The site on this DUF3168 domain-containing protein from Lactobacillaceae posed a problem of mixed chemistry. Its strands exposed hydrophobic side chains among polar and charged ones, and its loops were rich in aspartate, so a binder had to cover greasy surface without leaving buried charges unpaired.

The target sequence: MTSPMNMLLNSIRDSLKTGDIPVKSRLPDATVPEPFIVIGTHFDDDAPSGKNGYEVLTTDLQIDLFYSIDSRTALEETIYSVKAQIKHATPQITRVTSNTITDDSVGRDVYHVIFIVTAII

The starting design, a 91-residue minibinder: GITARHNAIAGLYTFRLTATDKKGKTERAHLQVRKKEPKVRQQLPAFDNTNAEVEAEAELKDGKAKLKVRFQFDGDPDNEVEEEVEVELQN

Computed backbone of the complex, before any changes:
Amino acid sequence: MTSPMNMLLNSIRDSLKTGDIPVKSRLPDATVPEPFIVIGTHFDDDAPSGKNGYEVLTTDLQIDLFYSIDSRTALEETIYSVKAQIKHATPQITRVTSNTITDDSVGRDVYHVIFIVTAII
Amino acid sequence: GITARHNAIAGLYTFRLTATDKKGKTERAHLQVRKKEPKVRQQLPAFDNTNAEVEAEAELKDGKAKLKVRFQFDGDPDNEVEEEVEVELQN
């Protein structure tokens, strides 16, 4: 029996597999070269209840893309495709936003793209 | 009231900020703060479909985050939630 959260994560993983970027369940060690995607923990919400007279349970999920700093143009193409893959993974996903920072926390300069995904489960 | 949760990955903290106004309406915003740049102040987009203005300041120090957060709901200066929140940090 698969929980709604695990079904959501599986749908996202399945959709991302149509691309060429490896998907990890945790941050890999420094020997693993970019690009790679990490599917992190989610923010469990209490349902945003009370509006419109019904209760809807939502969750936020963070997905992190680490990408080479060699080309901003290549990064933007990748953000576009990854965002689309996430958004269309399941109808339960209602919103995907992204924010990009330059980061050296993986032992070298990379682009770090933070996707925030909202789903109704 | 204002609550904060966070995730941590690769030296980056993402804070989800949730505010509830006096009528029970809620709104969310997300703030990213790097460990290497531990003080920020910025306007944030409201995440849900409310017409809210969000401003947040954060300082990371001594394994904690001090957050000063202001949500103004519906463009109404008389419907604001502003609080300071302290969060113990992972990693």

All structures were computed, and the effects on binding were predicted from them rather than measured.

At the start, binder Ile9, Ala10 and Leu12 lay around a turn, against target residues including Leu27, Phe66 and Ile101. Binder Arg16, Arg28 and His30 converged on target Asp60. Each variant was built on the best design so far, the template, and compared with it.

## Variant 1: Ala10 and Leu12

The predicted outcome of Ala10Leu with Leu12Phe was a loss of binding. Binder Leu10 kept alanine's contacts with target Leu27 and Phe66 and reached Asp103 and Val106, while binder Phe12 met the same partners as its predecessor. However, binder Ile9 lost target Val38, and binder Arg34 lost target Ile101. The added bulk may have displaced neighbouring packing.

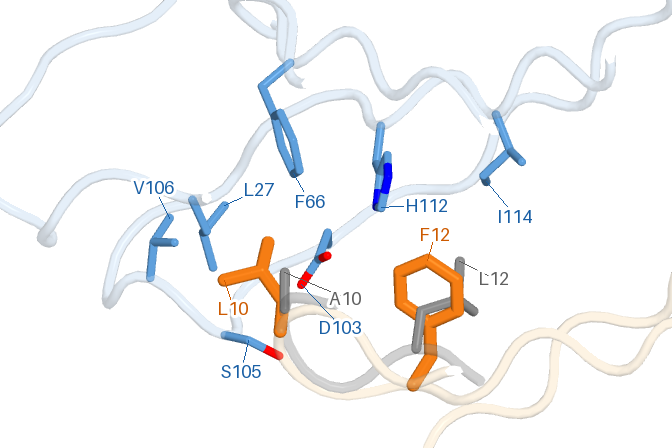
Ala10Leu and Leu12Phe, with old side chains in gray, new ones in orange, and target residues including Leu27, Phe66 and His112 in blue. In every panel, a dashed line is a polar contact in that particular model; the text goes by what most predictions agree on, which may be fewer bonds.

## Variant 2: Ala10 and Leu12 again

Ala10Val with Leu12Val was predicted to impair binding. The template had seated binder Ala10 against target Leu27 and Phe66, and binder Leu12 against target Ile101, His112 and Ile114. The variant could not be placed reliably, so its contacts offered no explanation.

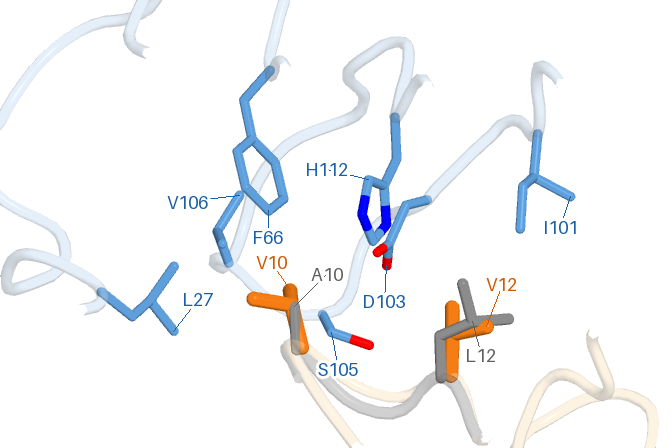
Ala10Val and Leu12Val, with target Leu27, Phe66, Ile101 and His112.

## Variant 3: Ala10 and Asp48

Had the binder taken on Ala10Pro and Asp48Gly, the expected result would have been a large loss of binding. No convincing complex emerged. Binder Ala10 had made a backbone hydrogen bond to target Ser105, whereas binder Asp48 only grazed target Arg95. Proline lacks an amide hydrogen and restricts the backbone, so it may have disrupted the turn, though glycine could also have loosened its own loop.

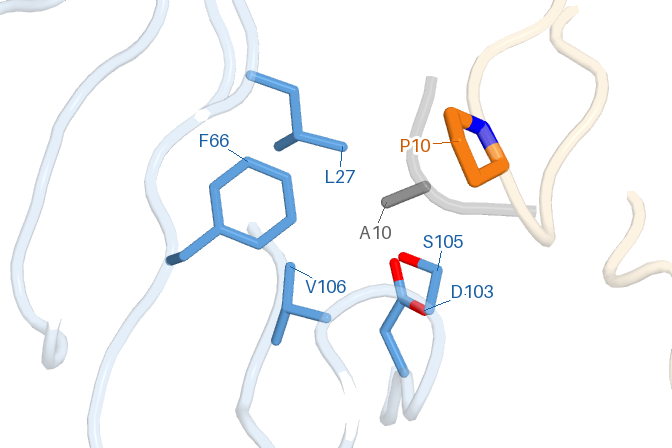
Ala10Pro, with target Leu27, Phe66 and Ser105.

## Variant 4: Ile9 and Arg16

The computed outcome of Ile9Lys with Arg16Asn was much weaker binding, with no dependable placement. Lysine put a charge where binder Ile9 had nestled among target Leu27, Val38, Asp64 and Phe66. Asparagine could not replace binder Arg16's salt bridges to target Asp45 and Asp60. Either change could have been responsible.

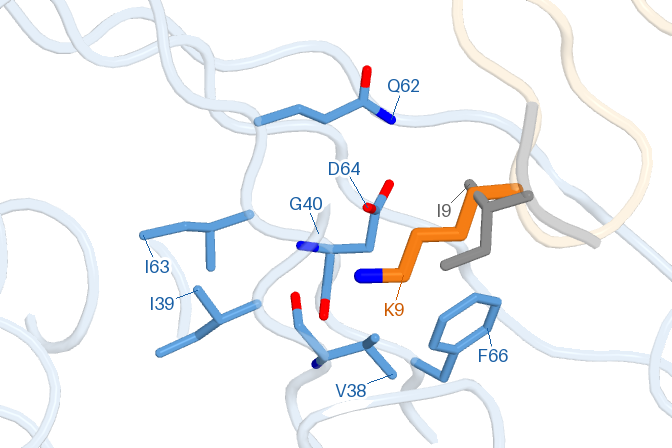
Ile9Lys laid onto the template's pose, with target Val38, Asp64 and Phe66.

## Variant 5: Arg28

Arg28Tyr was modelled as a probable impairment. The binder's arginine had formed a salt bridge with target Asp60, and tyrosine found no lasting partner. Binder Arg16 gained packing against that aspartate, apparently too little to make up for the missing charge pair.

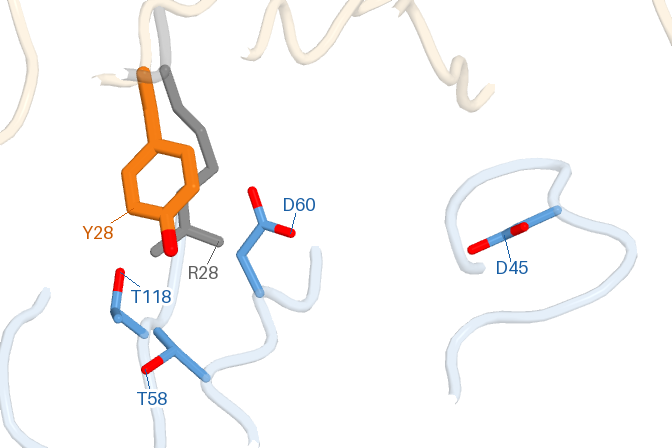
Arg28Tyr, with target Asp45, Asp60 and Thr118.

## Variant 6: Ala10 and Gln32

With Ala10Glu and Gln32Arg, the binder was expected to bind far more weakly, and its position became uncertain. Glutamate may have been unwelcome beside target Leu27 and Phe66. Equally, arginine may have fitted poorly where binder Gln32 had hydrogen-bonded to target Asn99 and rested on Ile114.

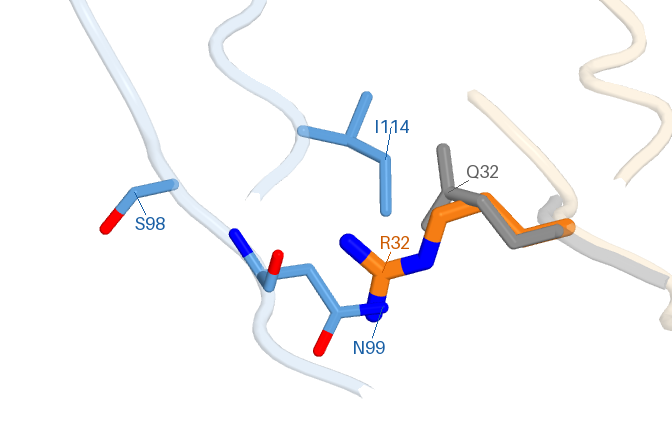
Gln32Arg laid onto the template's pose, with target Ser98, Asn99 and Ile114.

## Variant 7: His30 and Asn49

The predicted outcome of His30Phe with Asn49Asp was a gain in binding. Binder Phe30 gave up histidine's hydrogen bond to target Asp60 but lay against that residue, kept Ile116 and reached Phe43. Binder position 49 lost its faint contact with target Arg95. Better hydrophobic coverage seemed the likeliest reason, although neither change was tested alone. Both entered the template.

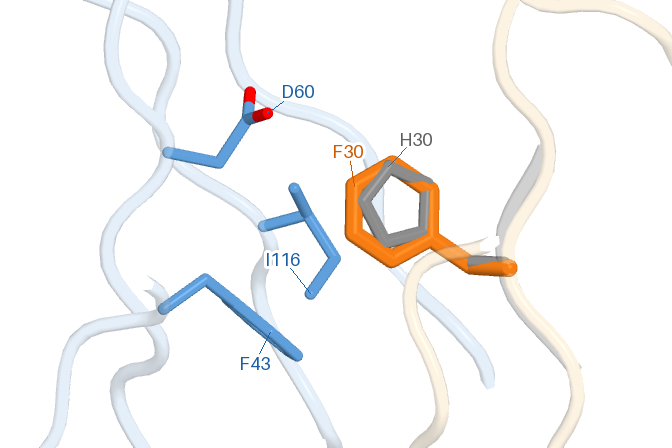
His30Phe, with target Phe43, Asp60 and Ile116.

## Variant 8: His6 and Lys36

His6Val with Lys36Ala was predicted to be a wash, and was not kept. Binder position 6 only brushed target Phe43 with either side chain. Alanine removed binder Lys36's salt bridge to target Asp104, which either mattered little or was offset by rearranged hydrogen bonds elsewhere.

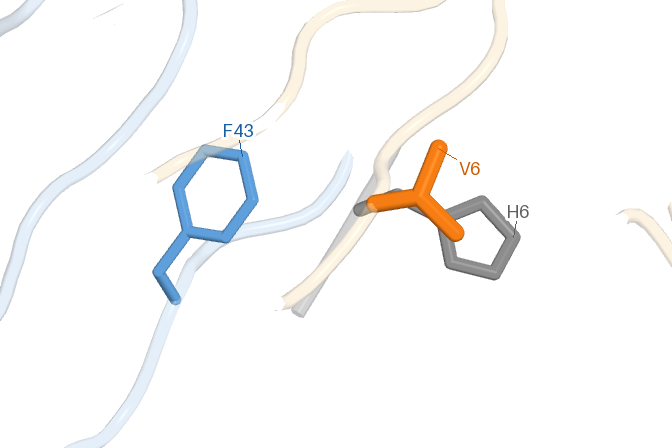
His6Val, with target Phe43.

## Variant 9: Arg5 and Arg28

Giving the binder Arg5Leu and Arg28Gln was expected to weaken binding. Binder Leu5 kept contact with target Asp44 and added Phe43 and Asp45, but binder Gln28 merely skimmed target Lys51 and Asp60. As with tyrosine, losing the charge at position 28 plausibly hurt, despite a new salt bridge between binder Asp48 and target Lys51.

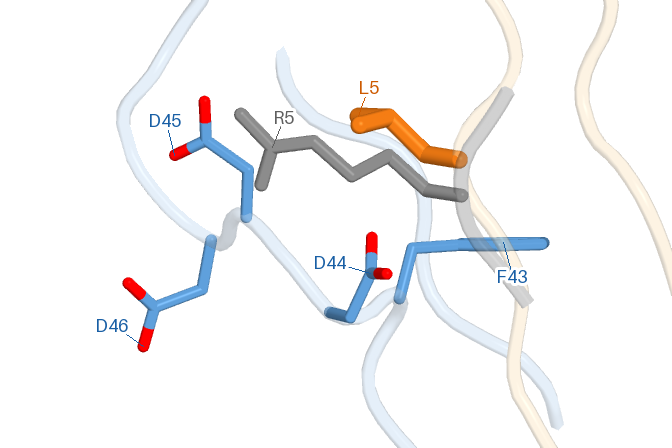
Arg5Leu, with target Phe43, Asp44, Asp45 and Asp46.

## Variant 10: Leu12 and Thr14

The modelled outcome of Leu12His with Thr14Trp was a large loss of binding. Binder position 12 abandoned target Ile101, His112 and Ile114 to hydrogen-bond with Asp103, while binder position 14 moved from target Phe43 to Ile114. Binder Arg28 also ended up near the like charge of target Arg95. Together these suggested a shifted interface.

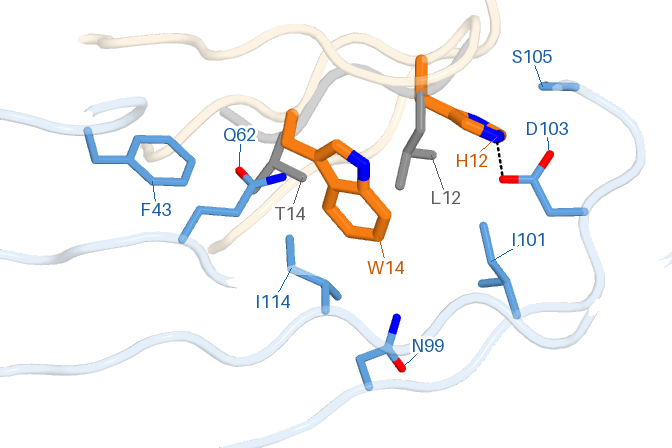
Thr14Trp and Leu12His, with target Phe43, Ile101, Asp103 and Ile114.

## Variant 11: Gln32

Gln32Phe was modelled as a probable improvement, and it joined the template. The binder traded a hydrogen bond to target Asn99 for ring packing against Asn99 and Ile114. An exposed hydrogen bond competes with water, so covering nonpolar surface was plausibly worth more here.

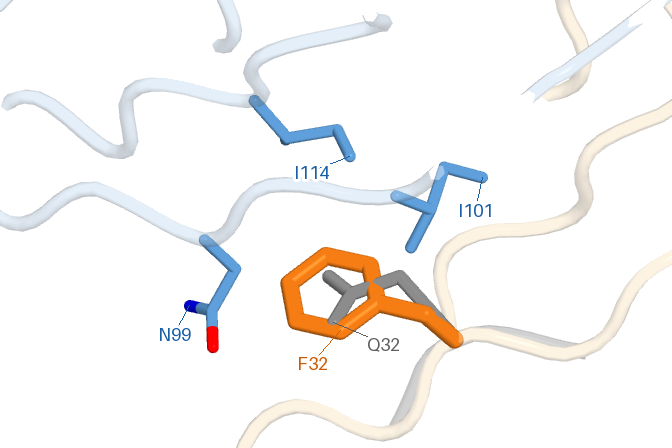
Gln32Phe, with target Asn99, Ile101 and Ile114.

## Variant 12: Arg16 and Phe30

With Arg16Tyr and Phe30Leu, the expected result was a loss of binding. Binder Tyr16 touched target Phe43 and Asp60 but forfeited arginine's salt bridges to Asp45 and Asp60. Binder Leu30 retained target Ile116 while losing Phe43 and Asp60. Charge pairing and coverage fell together, and either may have mattered.

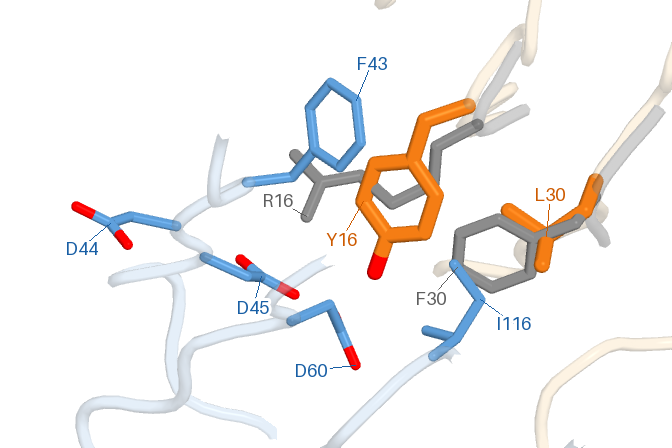
Arg16Tyr and Phe30Leu, with target Phe43, Asp45, Asp60 and Ile116.

## Variant 13: Ile9

The predicted outcome of Ile9Leu was no real change in binding, so isoleucine stayed. The binder's leucine lost target Leu27 but held Val38, Asp64 and Phe66, suggesting that this patch tolerated a differently branched side chain of the same size.

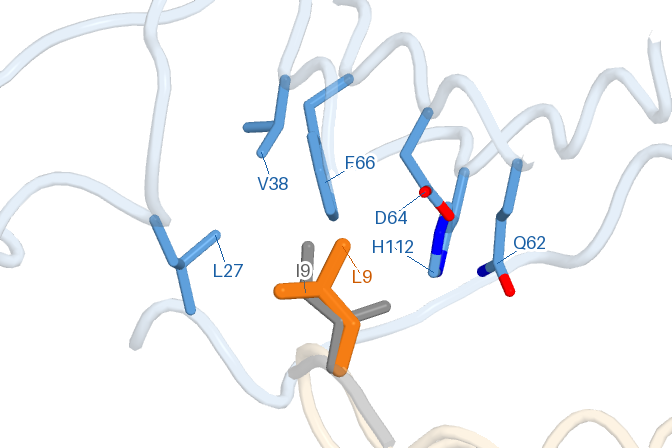
Ile9Leu, with target Leu27, Val38, Asp64 and Phe66.

## Variant 14: Leu12 and Glu53

Leu12Val with Glu53Lys was predicted to improve binding, and both were carried forward. Binder Val12 kept target Ile101, His112 and Ile114. Binder Gly11 gained backbone hydrogen bonds to target Asp103 and Ser105, taking the latter over from binder Ala10, and binder Phe32 reached target Ile101.

The smaller side chain may have let the turn settle, which would point to Ala10Val as the liability in the earlier valine pair. Binder position 53 had no stable target contact before or after, but its charge reversal could have helped at a distance.

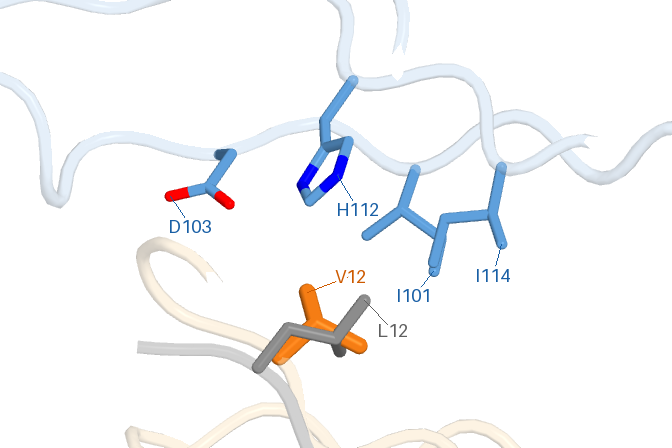
Leu12Val, with target Ile101, Asp103, His112 and Ile114.

## Variant 15: Asp48

With Asp48Ser, binding was expected to stay about the same, and the template stood. Binder Asp48 had by now formed a salt bridge with target Arg95, which serine scarcely reached. That pairing apparently contributed little.

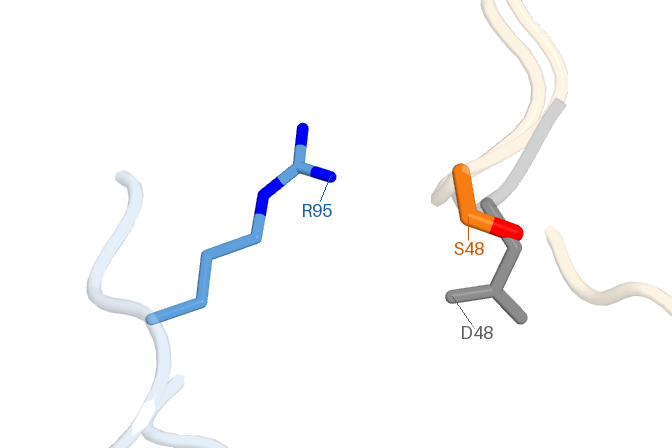
Asp48Ser, with target Arg95.

## Variant 16: Arg5 and Phe47

The computed outcome of Arg5Lys with Phe47Leu was essentially unchanged binding, and neither was adopted. Binder Lys5 kept the hydrogen bond to target Asp44's backbone, exchanging a salt bridge with Asp46 for packing against Phe43. Binder Leu47 kept its backbone hydrogen bond to target Arg95 but lost the ring's packing against Arg95, Thr97 and Ile116. The contacts did not explain why this cost so little.

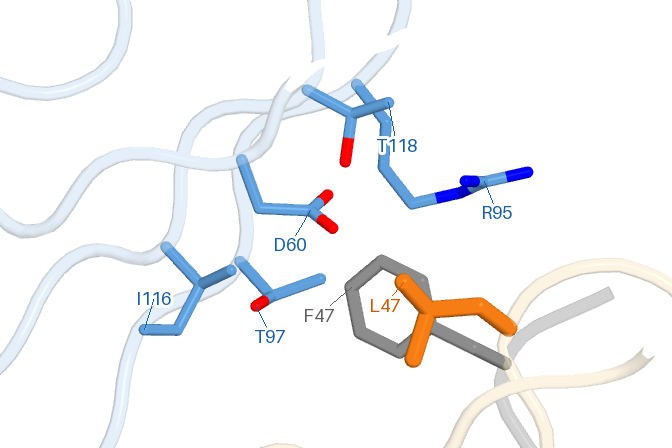
Phe47Leu, with target Arg95, Thr97 and Ile116.

## What the target favored

The best design was variant 14, which carried Leu12Val, His30Phe, Gln32Phe, Asn49Asp and Glu53Lys. Its interface was modelled with confidence, and it was predicted to bind far better than the start.

Its sequence: GITARHNAIAGVYTFRLTATDKKGKTERAFLFVRKKEPKVRQQLPAFDDTNAKVEAEAELKDGKAKLKVRFQFDGDPDNEVEEEVEVELQN

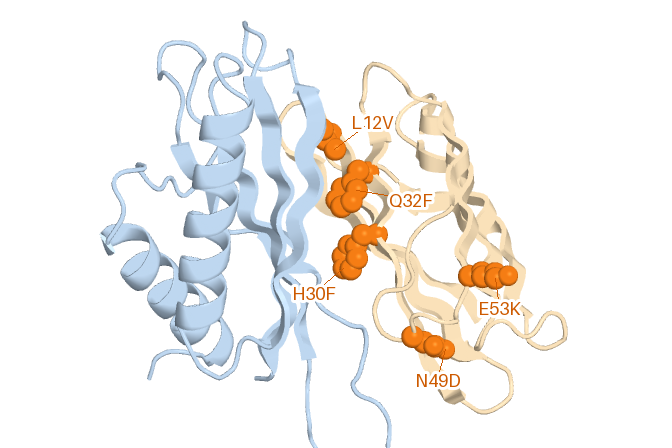
The final complex, with the target in pale blue, the binder in pale orange and side chains that differ from the start as orange spheres.

The predictions favored hydrophobic coverage of the target's strands: isoleucine or leucine at binder position 9 against target Val38 and Phe66, a compact aliphatic residue at binder position 12 against target Ile101 and Ile114, and phenylalanines at binder positions 30 and 32 over target Phe43, Ile116 and Ile114. Of the retained changes, only Gln32Phe was tested alone. The predictions also favored arginines at binder positions 16 and 28, both paired with target Asp60, and the former with Asp45 too. The salt bridges from binder loop positions 36 and 48 seemed dispensable.

The changes to avoid, on these predictions, were removing those arginines, putting charge at binder position 9, and crowding positions 12 and 14 with rings, though most of this evidence came from paired changes. Every variant that replaced binder Ala10 also fared worse, so the favored turn kept a small alanine and glycine, with its backbone free to hydrogen-bond to the target.